Designing a minibinder for the glycine cleavage system H protein

The target is a bacterial H protein, the lipoyl-bearing carrier that shuttles intermediates between the enzymes of the glycine cleavage system.

Target sequence: MTAATAISRRNRTLRLTARAHYSGMSQLRFSGAHVWVRIDDDVAVLGLSEYLQDQMGEITSLNLPDLGDVLRAKGRMGHVESDEASSPLEAPVSGEVVDVNPDVLENPDLVNAEPYGSGWLVKVRLEDRGELDDLISEEEYAELTTEV

Starting sequence of the 69-residue minibinder: SRLKRELFALHTLFIAEPIGLLAEAVRKIKAKGVSKEEKQEAIAEHHEKMKALREATQKGREAIIEANA

Computed backbone of the complex, before any changes:
């Protein structure tokens, strides 16, 4: 196997991995409170949408739930503050908090920079997968948030 | 300052009211038995409400700035 063949095979593997990662993000669902949900097995990753972080301006502070807290769909789970506004955070799904992003607590502007990536907020072990049916698709969310 | 506090309060309201509007639109879109035409009407209604809200917010911002000039 030549070095060129080995490099080509490695690049194909990297593209497949990147496509799978983007495919996972393309399965995002959204609440009516601008909270996105990405499912990884029985765990939901929650964050603020690109739209809401843009409307908020530079985010300066976050109050998030603690590990072990139990969230209820449509219940309050904290708040976000920017230099221009404040907003409550509403849980899109019910379940127990199993992870809280320490990076956004230390550097809240990660929510502005990478809302769907390193700007995630909490991870919740799902209590009721049926609640996902109340969420809208990324396409539906885009239609509602696009200015015409 | 008074200017900063008033603009912060107005912007906070502009975040809160759109959340209520979006939640209402989502309920209509996810309603059992909703037709494609009813979904389109809910989306169009949402855009009209958001446009009115943005216009009102902009006028409010201008008034706050003028009152504090």
């Amino acid at each position: 196997m030549t070095a060129a063949t080995a490099i080509s095979r490695r690049n194909r593997t990297l593209r497949l991995t990147a496509r799978a990662h983007y495919s996972g993000m393309s399965q995002l669902r959204f609440s009516g409170a601008h909270v996105w949900v990405r499912i990884d097995d029985d765990v939901a990753v929650l964050g603020l949408s690109e739209y809401l972080q843009d409307q908020m301006g530079e985010i300066t502070s976050l109050n998030l739930p603690d590990l072990g807290d139990v969230l209820r769909a449509k219940g309050r789970m904290g708040h976000v503050e920017s230099d221009e506004a404040s907003s409550p955070l509403e849980a899109p799904v019910s379940g127990e908090v199993v992870d809280v992003n320490p990076d956004v607590l230390e550097n809240p502007d990660l929510v502005n920079a990478e809302p769907y990536g390193s700007g995630w907020l909490v991870k919740v072990r799902l209590e009721d997968r049926g609640e996902l049916d109340d969420l809208i698709s990324e396409e539906e969310y885009a239609e509602l948030t696009t200015e015409v | 300052s008074r200017l900063k506090r008033e603009l912060f309060a107005l912007h906070t309201l502009f975040i809160a009211e759109p959340i209520g509007l979006l939640a209402e639109a989502v309920r209509k879109i996810k309603a059992k038995g909703v037709s494609k035409e009813e979904k389109q009407e809910a989306i169009a209604e949402h855009h009209e409400k958001m446009k009115a809200l943005r216009e009102a917010t902009q006028k409010g911002r201008e008034a706050i700035i003028e009152a504090n000039a």

The site includes the target's G32 to H34 segment, a helix bearing Q55 and M56, a strand-and-loop stretch from E81 to S87, and an acidic C-terminal region that also carries the hydrophobic I136 and L144. The binder's first helix runs across these patches, while its second lies against the C-terminal region.

All structures and effects on binding described here come from computational prediction, not laboratory measurement. Each variant makes replacements in the working design, the best binder so far.

1. Problem: Assess whether I19L with I43Y damages binding. Solution: It doesn't; predicted binding improves. On the first helix, L19 keeps the contact with target A33, and on the second, Y43 still rests on target E143 and L144. Binder A25 and I29 gain contacts with target L144 and E140 respectively, while I15 leaves target L52. A subtly better seating may explain the gain, and both replacements enter the working design.

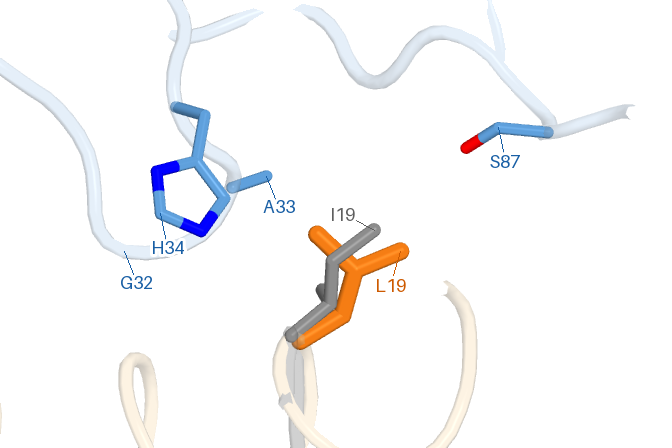
I19L near target A33 and H34, with the old side chain gray, the new one orange and target residues blue. These views use one predicted model apiece and draw its polar contacts as dashes; only those that persist from model to model count as bonds in the text.

2. Problem: Is A25M with H47V a gain-of-affinity change? Solution: No, predicted affinity falls sharply. M25 meets target L144 as alanine does. On the second helix, however, valine cannot make histidine's hydrogen bond to the backbone of target E143, and it only grazes target V148. The salt bridge from binder K39 to target E140 also disappears, so lost polar contacts are a plausible cause.

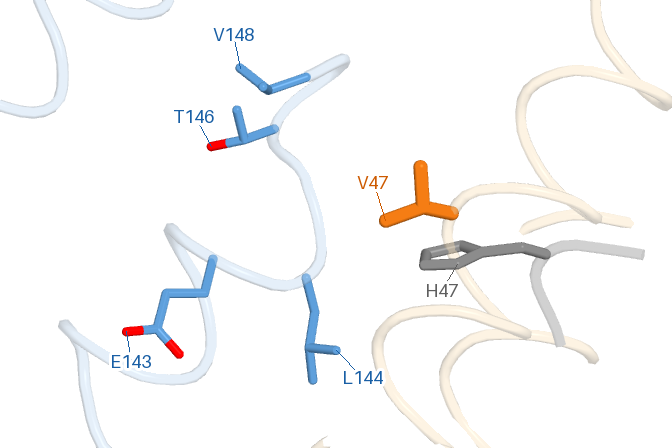
H47V beside target E143, L144, T146 and V148.

3. Problem: Do L19W and A23V give better affinity than the working design has? Solution: No, much poorer predicted affinity. Tryptophan reaches beyond target A33 to H34 and P88, but binder positions 23 and 26 both lose touch with target G32. The added bulk may hold the first helix away from this loop.

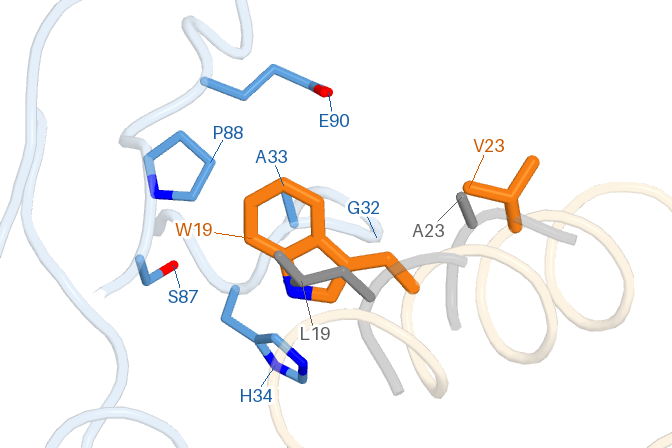
L19W and A23V near target G32, A33, H34 and P88.

4. Problem: Is binding stronger or weaker with T12H and Y43R? Solution: Much weaker, the model predicts. R43 forms a salt bridge with target E143, but H12 merely leans on target S86, where threonine hydrogen-bonds to the backbone. Neighboring binder H11 also loses its bond to the backbone of target E84. The new charge pair apparently cannot make up the difference.

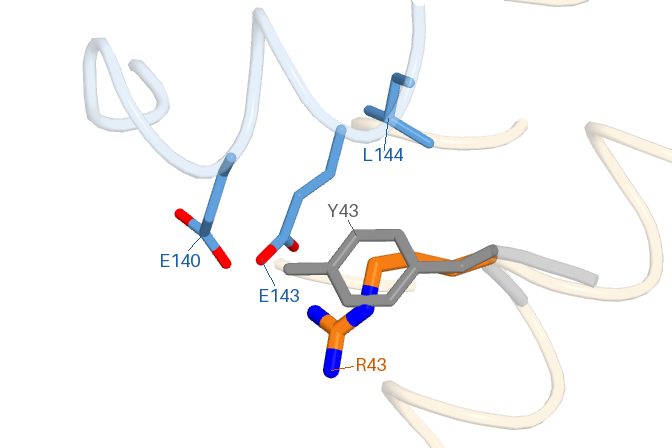
Y43R beside target E140, E143 and L144.

5. Problem: Where does the H11T and H46M variant stand relative to the working design? Solution: Far behind in predicted binding. M46 preserves the contact with target L144. T11 still sits against target E84 and A85, but histidine's hydrogen bonds to the backbone of target Q55 and E84 are gone. Threonine is probably too short to bridge those two segments.

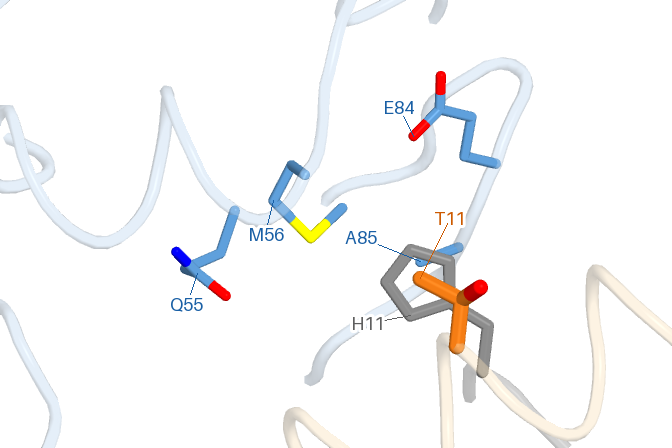
H11T among target Q55, M56, E84 and A85.

6. Problem: Assess whether L19F with I29M harms binding. Solution: It does; predicted binding suffers badly. M29 retains isoleucine's partners, target E140 and L144. F19 extends to target P88, while binder K30 loses its packing against target L135. Both shifts also accompany tryptophan at 19, suggesting that an aromatic ring here unsettles the helix farther along.

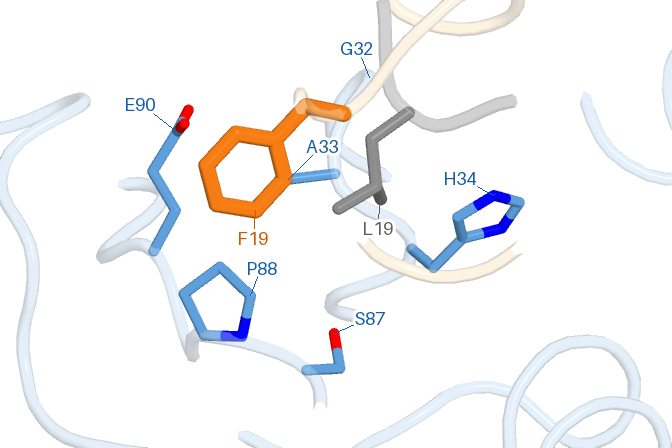
L19F near target A33, H34 and P88.

7. Problem: Do F8T and H47V bring a gain in affinity? Solution: No, computed affinity drops steeply. Binder F8 spreads its ring over target E81 and D83 to S86, a surface that little threonine hardly reaches. V47 touches target V148 but again lacks the bond to the backbone of target E143. Either loss could account for the result.

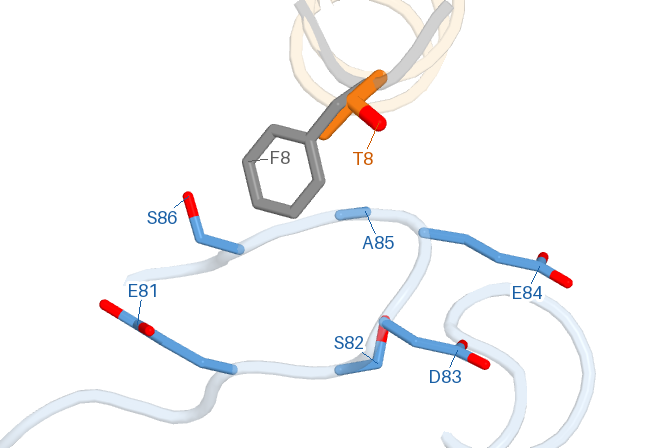
F8T against the target stretch from E81 to S86.

8. Problem: Do T12W and R54H improve on the working design's affinity? Solution: No, predicted affinity is far poorer. Neither new side chain holds a lasting contact with the target. The first helix gives up T12's hydrogen bond to the backbone of target S86, and the second loses R54's salt bridge with target E147. As with histidine at 12, binder F8 and H11 lose contacts too, hinting that large residues fit poorly here.

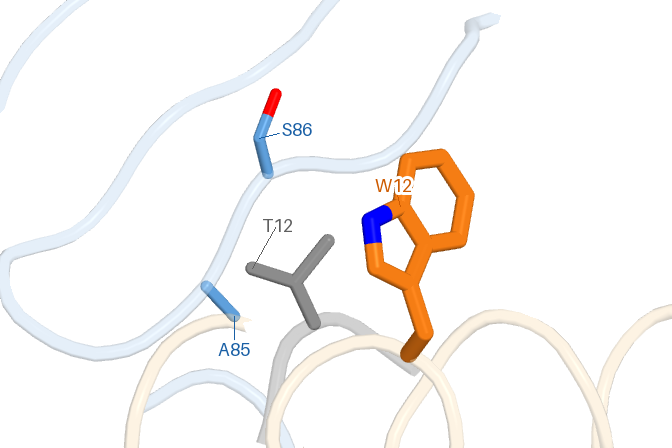
T12W beside target A85 and S86.

9. Problem: Pick the word for binding with L7F and R54E: stronger or weaker? Solution: Weaker, by prediction. Binder position 7 only skims target E84 with either side chain. Glutamate at 54 gives up the salt bridge with target E147 and brings negative charge toward an acidic region, a likely reason for the decline.

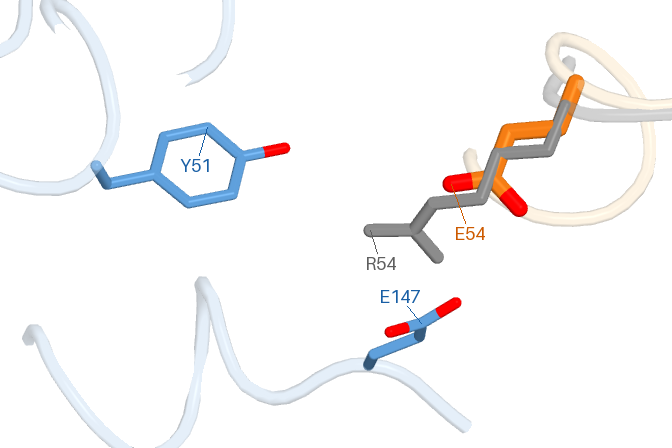
R54E with target Y51 and E147.

10. Problem: Where do H11A and I15L place the binder against the working design? Solution: Behind it in modelled binding. L15 touches target M56 just as isoleucine does. Alanine at 11 loses the hydrogen bonds to the backbone of target Q55 and E84, along with most of its packing, which again suggests that the histidine bridge matters.

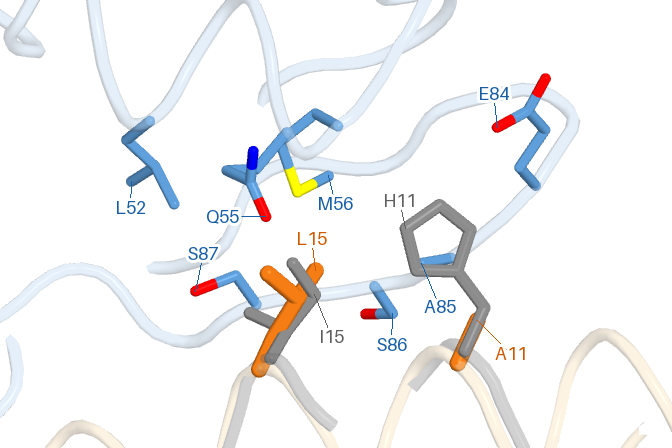
I15L and H11A near target Q55, M56, E84 and A85.

11. Problem: Assess whether L22N with Y43V damages binding. Solution: It doesn't; predicted binding improves. Where leucine offers only packing, N22 on the first helix hydrogen-bonds to target H34 and the backbone of target G32. V43 scarcely reaches target E143 and leaves target L144. A polar amide may suit this loop well enough to offset that loss, though the two effects are not separated. Both replacements are carried forward.

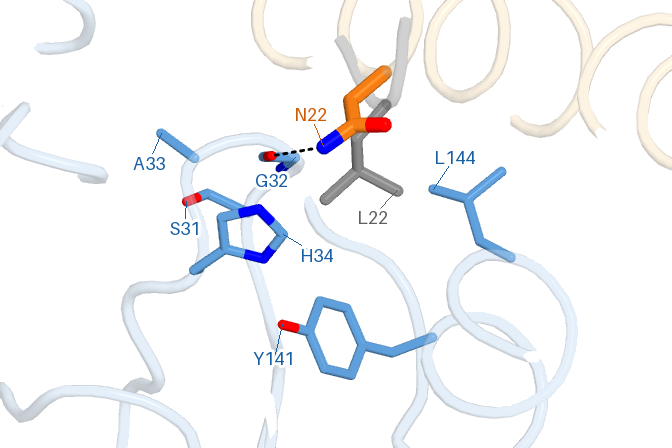
L22N among target G32, H34 and L144.

12. Problem: Is F8Q with K30E a gain-of-affinity change? Solution: No, it greatly reduces predicted affinity. Of phenylalanine's broad footprint, Q8 keeps only target E84. Binder K30 donates hydrogen bonds to the backbone of target D133 and L135, whereas glutamate loses them and sits near the like charge of target E140. Both replacements look costly.

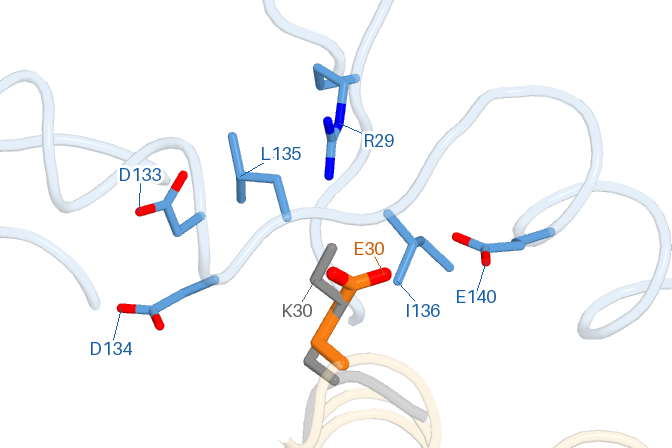
K30E near target D133, L135, I136 and E140.

13. Problem: Do I15F and V43H give better affinity than the working design has? Solution: No, much poorer affinity is predicted. H43 rests on target E143, and F15 adds target L52, Q55, A85 and S87 to its partners. Yet binder H11 loses its bond to target Q55 and its packing on target E84 and A85. The ring seems to win contacts by crowding the histidine one helical turn away.

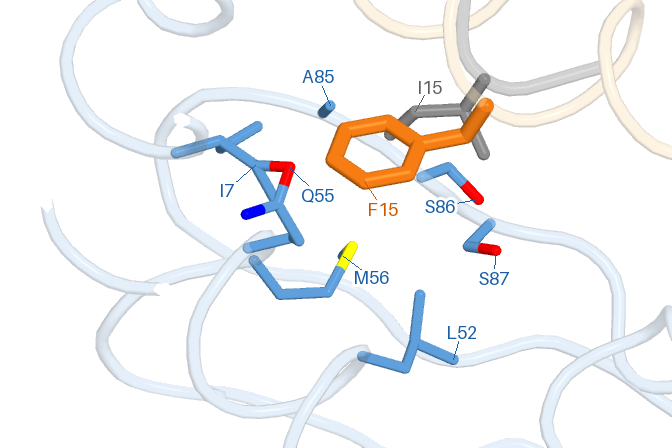
I15F among target L52, Q55, M56, A85 and S87.

14. Problem: Is binding stronger or weaker with P18M and I29F? Solution: Stronger, in the prediction. Proline at 18 has no stable target partner, while methionine reaches target Y51 and Q55. Removing a proline may also steady the first helix. F29 settles against target I136, E140 and L144, a patch that isoleucine now only brushes. Either could help, and both join the working design.

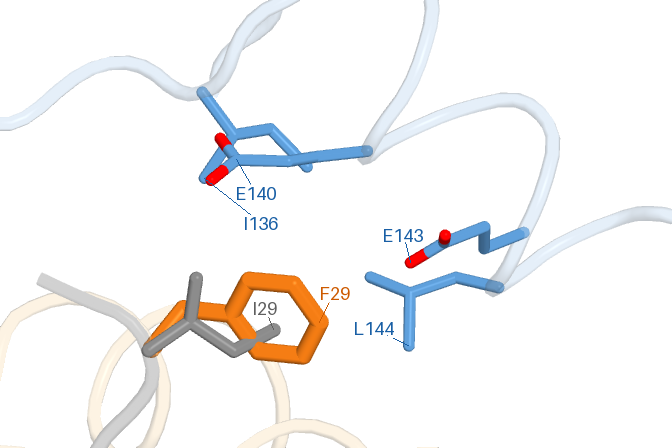
I29F against target I136, E140 and L144.

15. Problem: Where does the F29M and R54W variant stand relative to the working design? Solution: About level in predicted binding. M29 keeps target E140 and L144 but loses I136. W54 abandons the hydrogen bonds that arginine now makes to target Y51, Q55 and the V148 backbone. Those bonds may be worth little, or new packing by binder L19 and V43 may compensate. The working design stays unchanged.

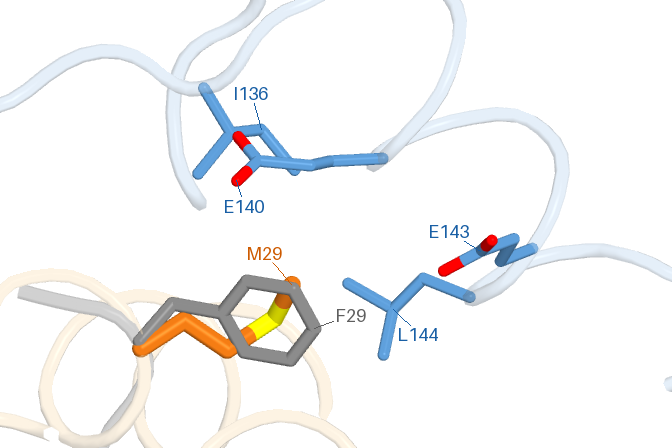
F29M beside target I136, E140 and L144.

16. Problem: Assess whether L19I with R54Q hurts binding. Solution: It doesn't; predicted binding is about the same. I19 touches target A33 in place of H34, and Q54 trades arginine's contacts for a hydrogen bond to target E147. Binder H46 and H47 gain bonds to the target backbone. Both positions appear to tolerate these replacements, but neither is kept.

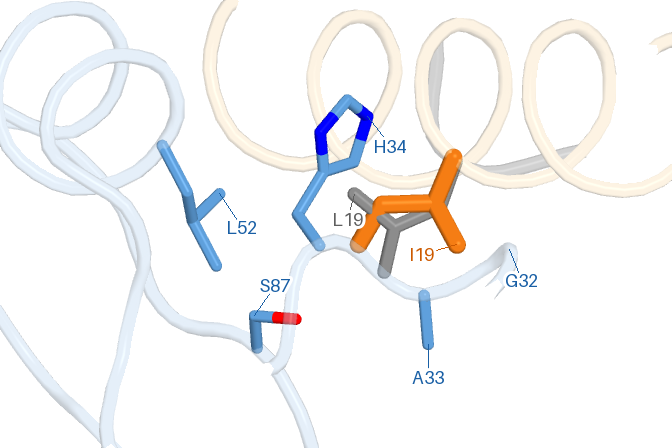
L19I near target G32, A33 and H34.

17. Problem: Do A23L and F29H bring a gain in affinity? Solution: No, computed affinity is essentially unchanged. L23 lies against target G32 and A33, replacing a backbone-to-backbone hydrogen bond with that glycine. H29 keeps target E140 but loses the hydrophobic I136 and L144. Gains and losses may roughly cancel, and the variant is not carried forward.

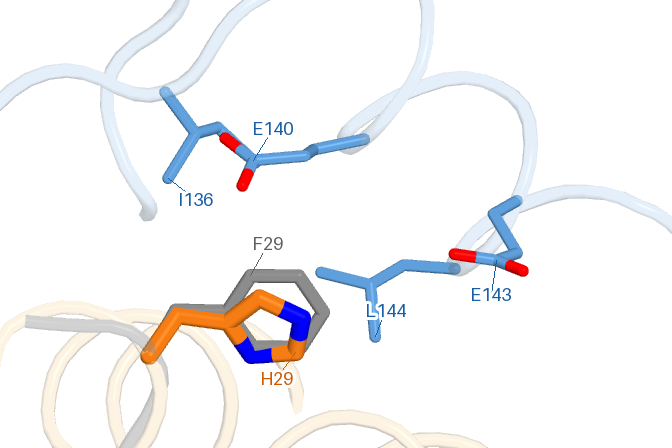
F29H with target I136, E140 and L144.

18. Problem: Do I15Y and V26L improve on the working design's affinity? Solution: No, predicted affinity is poorer. L26 adds a contact with target S31, and Y15 packs widely and hydrogen-bonds to the backbone of target Q55 and M56. Binder H11, however, loses its bonds to target Q55 and E84. As with phenylalanine, a ring at 15 seems to compete with that histidine.

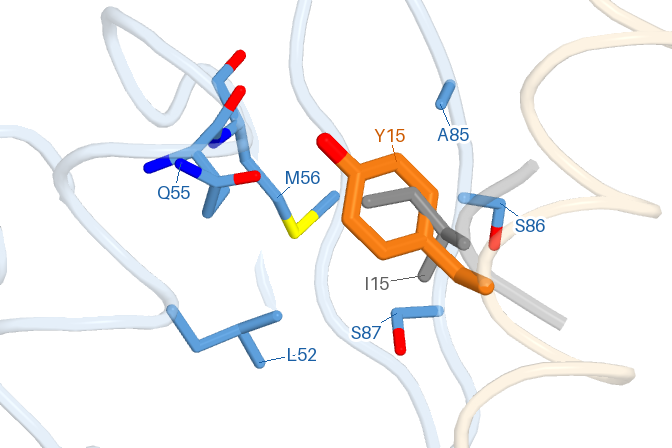
I15Y among target L52, Q55, M56, A85 and S87.

19. Problem: Pick the word for binding with F8W and N22V: stronger or weaker? Solution: Weaker, as modelled. Despite its size, W8 covers less of the site, losing target E81 and D83. V22 touches target G32 and H34 but cannot make asparagine's hydrogen bond, and binder A23 loses its backbone bond to target G32 as well. Either replacement could be responsible.

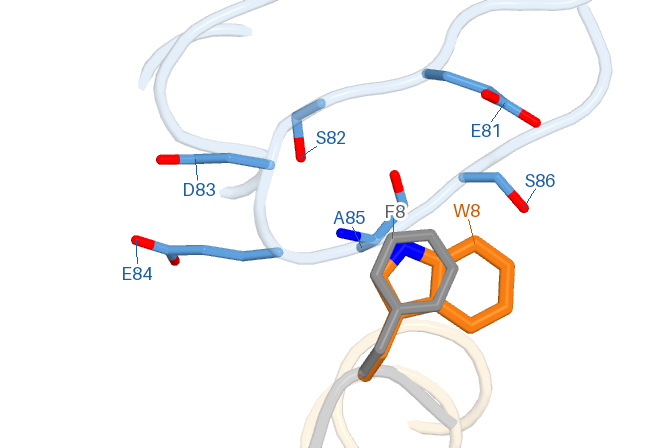
F8W against the target stretch from E81 to S86.

The best design is variant 14, which differs from the start by P18M, I19L, L22N, I29F and I43V. It is predicted to bind far better than the starting design, and its interface is modelled with confidence.

Final sequence: SRLKRELFALHTLFIAEMLGLNAEAVRKFKAKGVSKEEKQEAVAEHHEKMKALREATQKGREAIIEANA

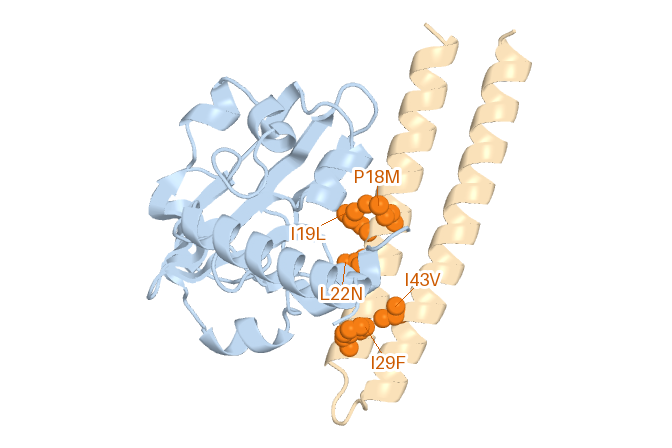
The whole final complex, with the target pale blue, the binder pale orange and side chains that differ from the start as orange spheres.

So what does this target want? Because the replacements come in pairs, preferences at single positions are inferences. The predictions favor a first helix that combines close packing with hydrogen bonds to the target backbone. Binder F8 covers the target stretch around E84, H11 bridges target Q55 and E84, T12 bonds to target S86, N22 to target G32, and K30 to target D133 and L135. Between these anchors, the favored side chains are aliphatic and medium-sized: isoleucine at 15, methionine at 18, and leucine or isoleucine at 19.

At the target's C-terminal region, the predictions favor keeping binder H47 for its backbone hydrogen bonds, and the best design also retains the salt bridge from K39 to target E140. Phenylalanine at 29 fits against target I136 and L144, although variants with methionine or histidine there can draw level. A small valine suffices at 43, and position 54 accepts glutamine or tryptophan in the later variants.

The predictions argue against aromatic rings at binder positions 12, 15 and 19, glutamate at 30 or 54, and replacing F8, H11 or H47. Extra contacts from a larger side chain tend not to pay when they cost a neighbor its hydrogen bonds to the target.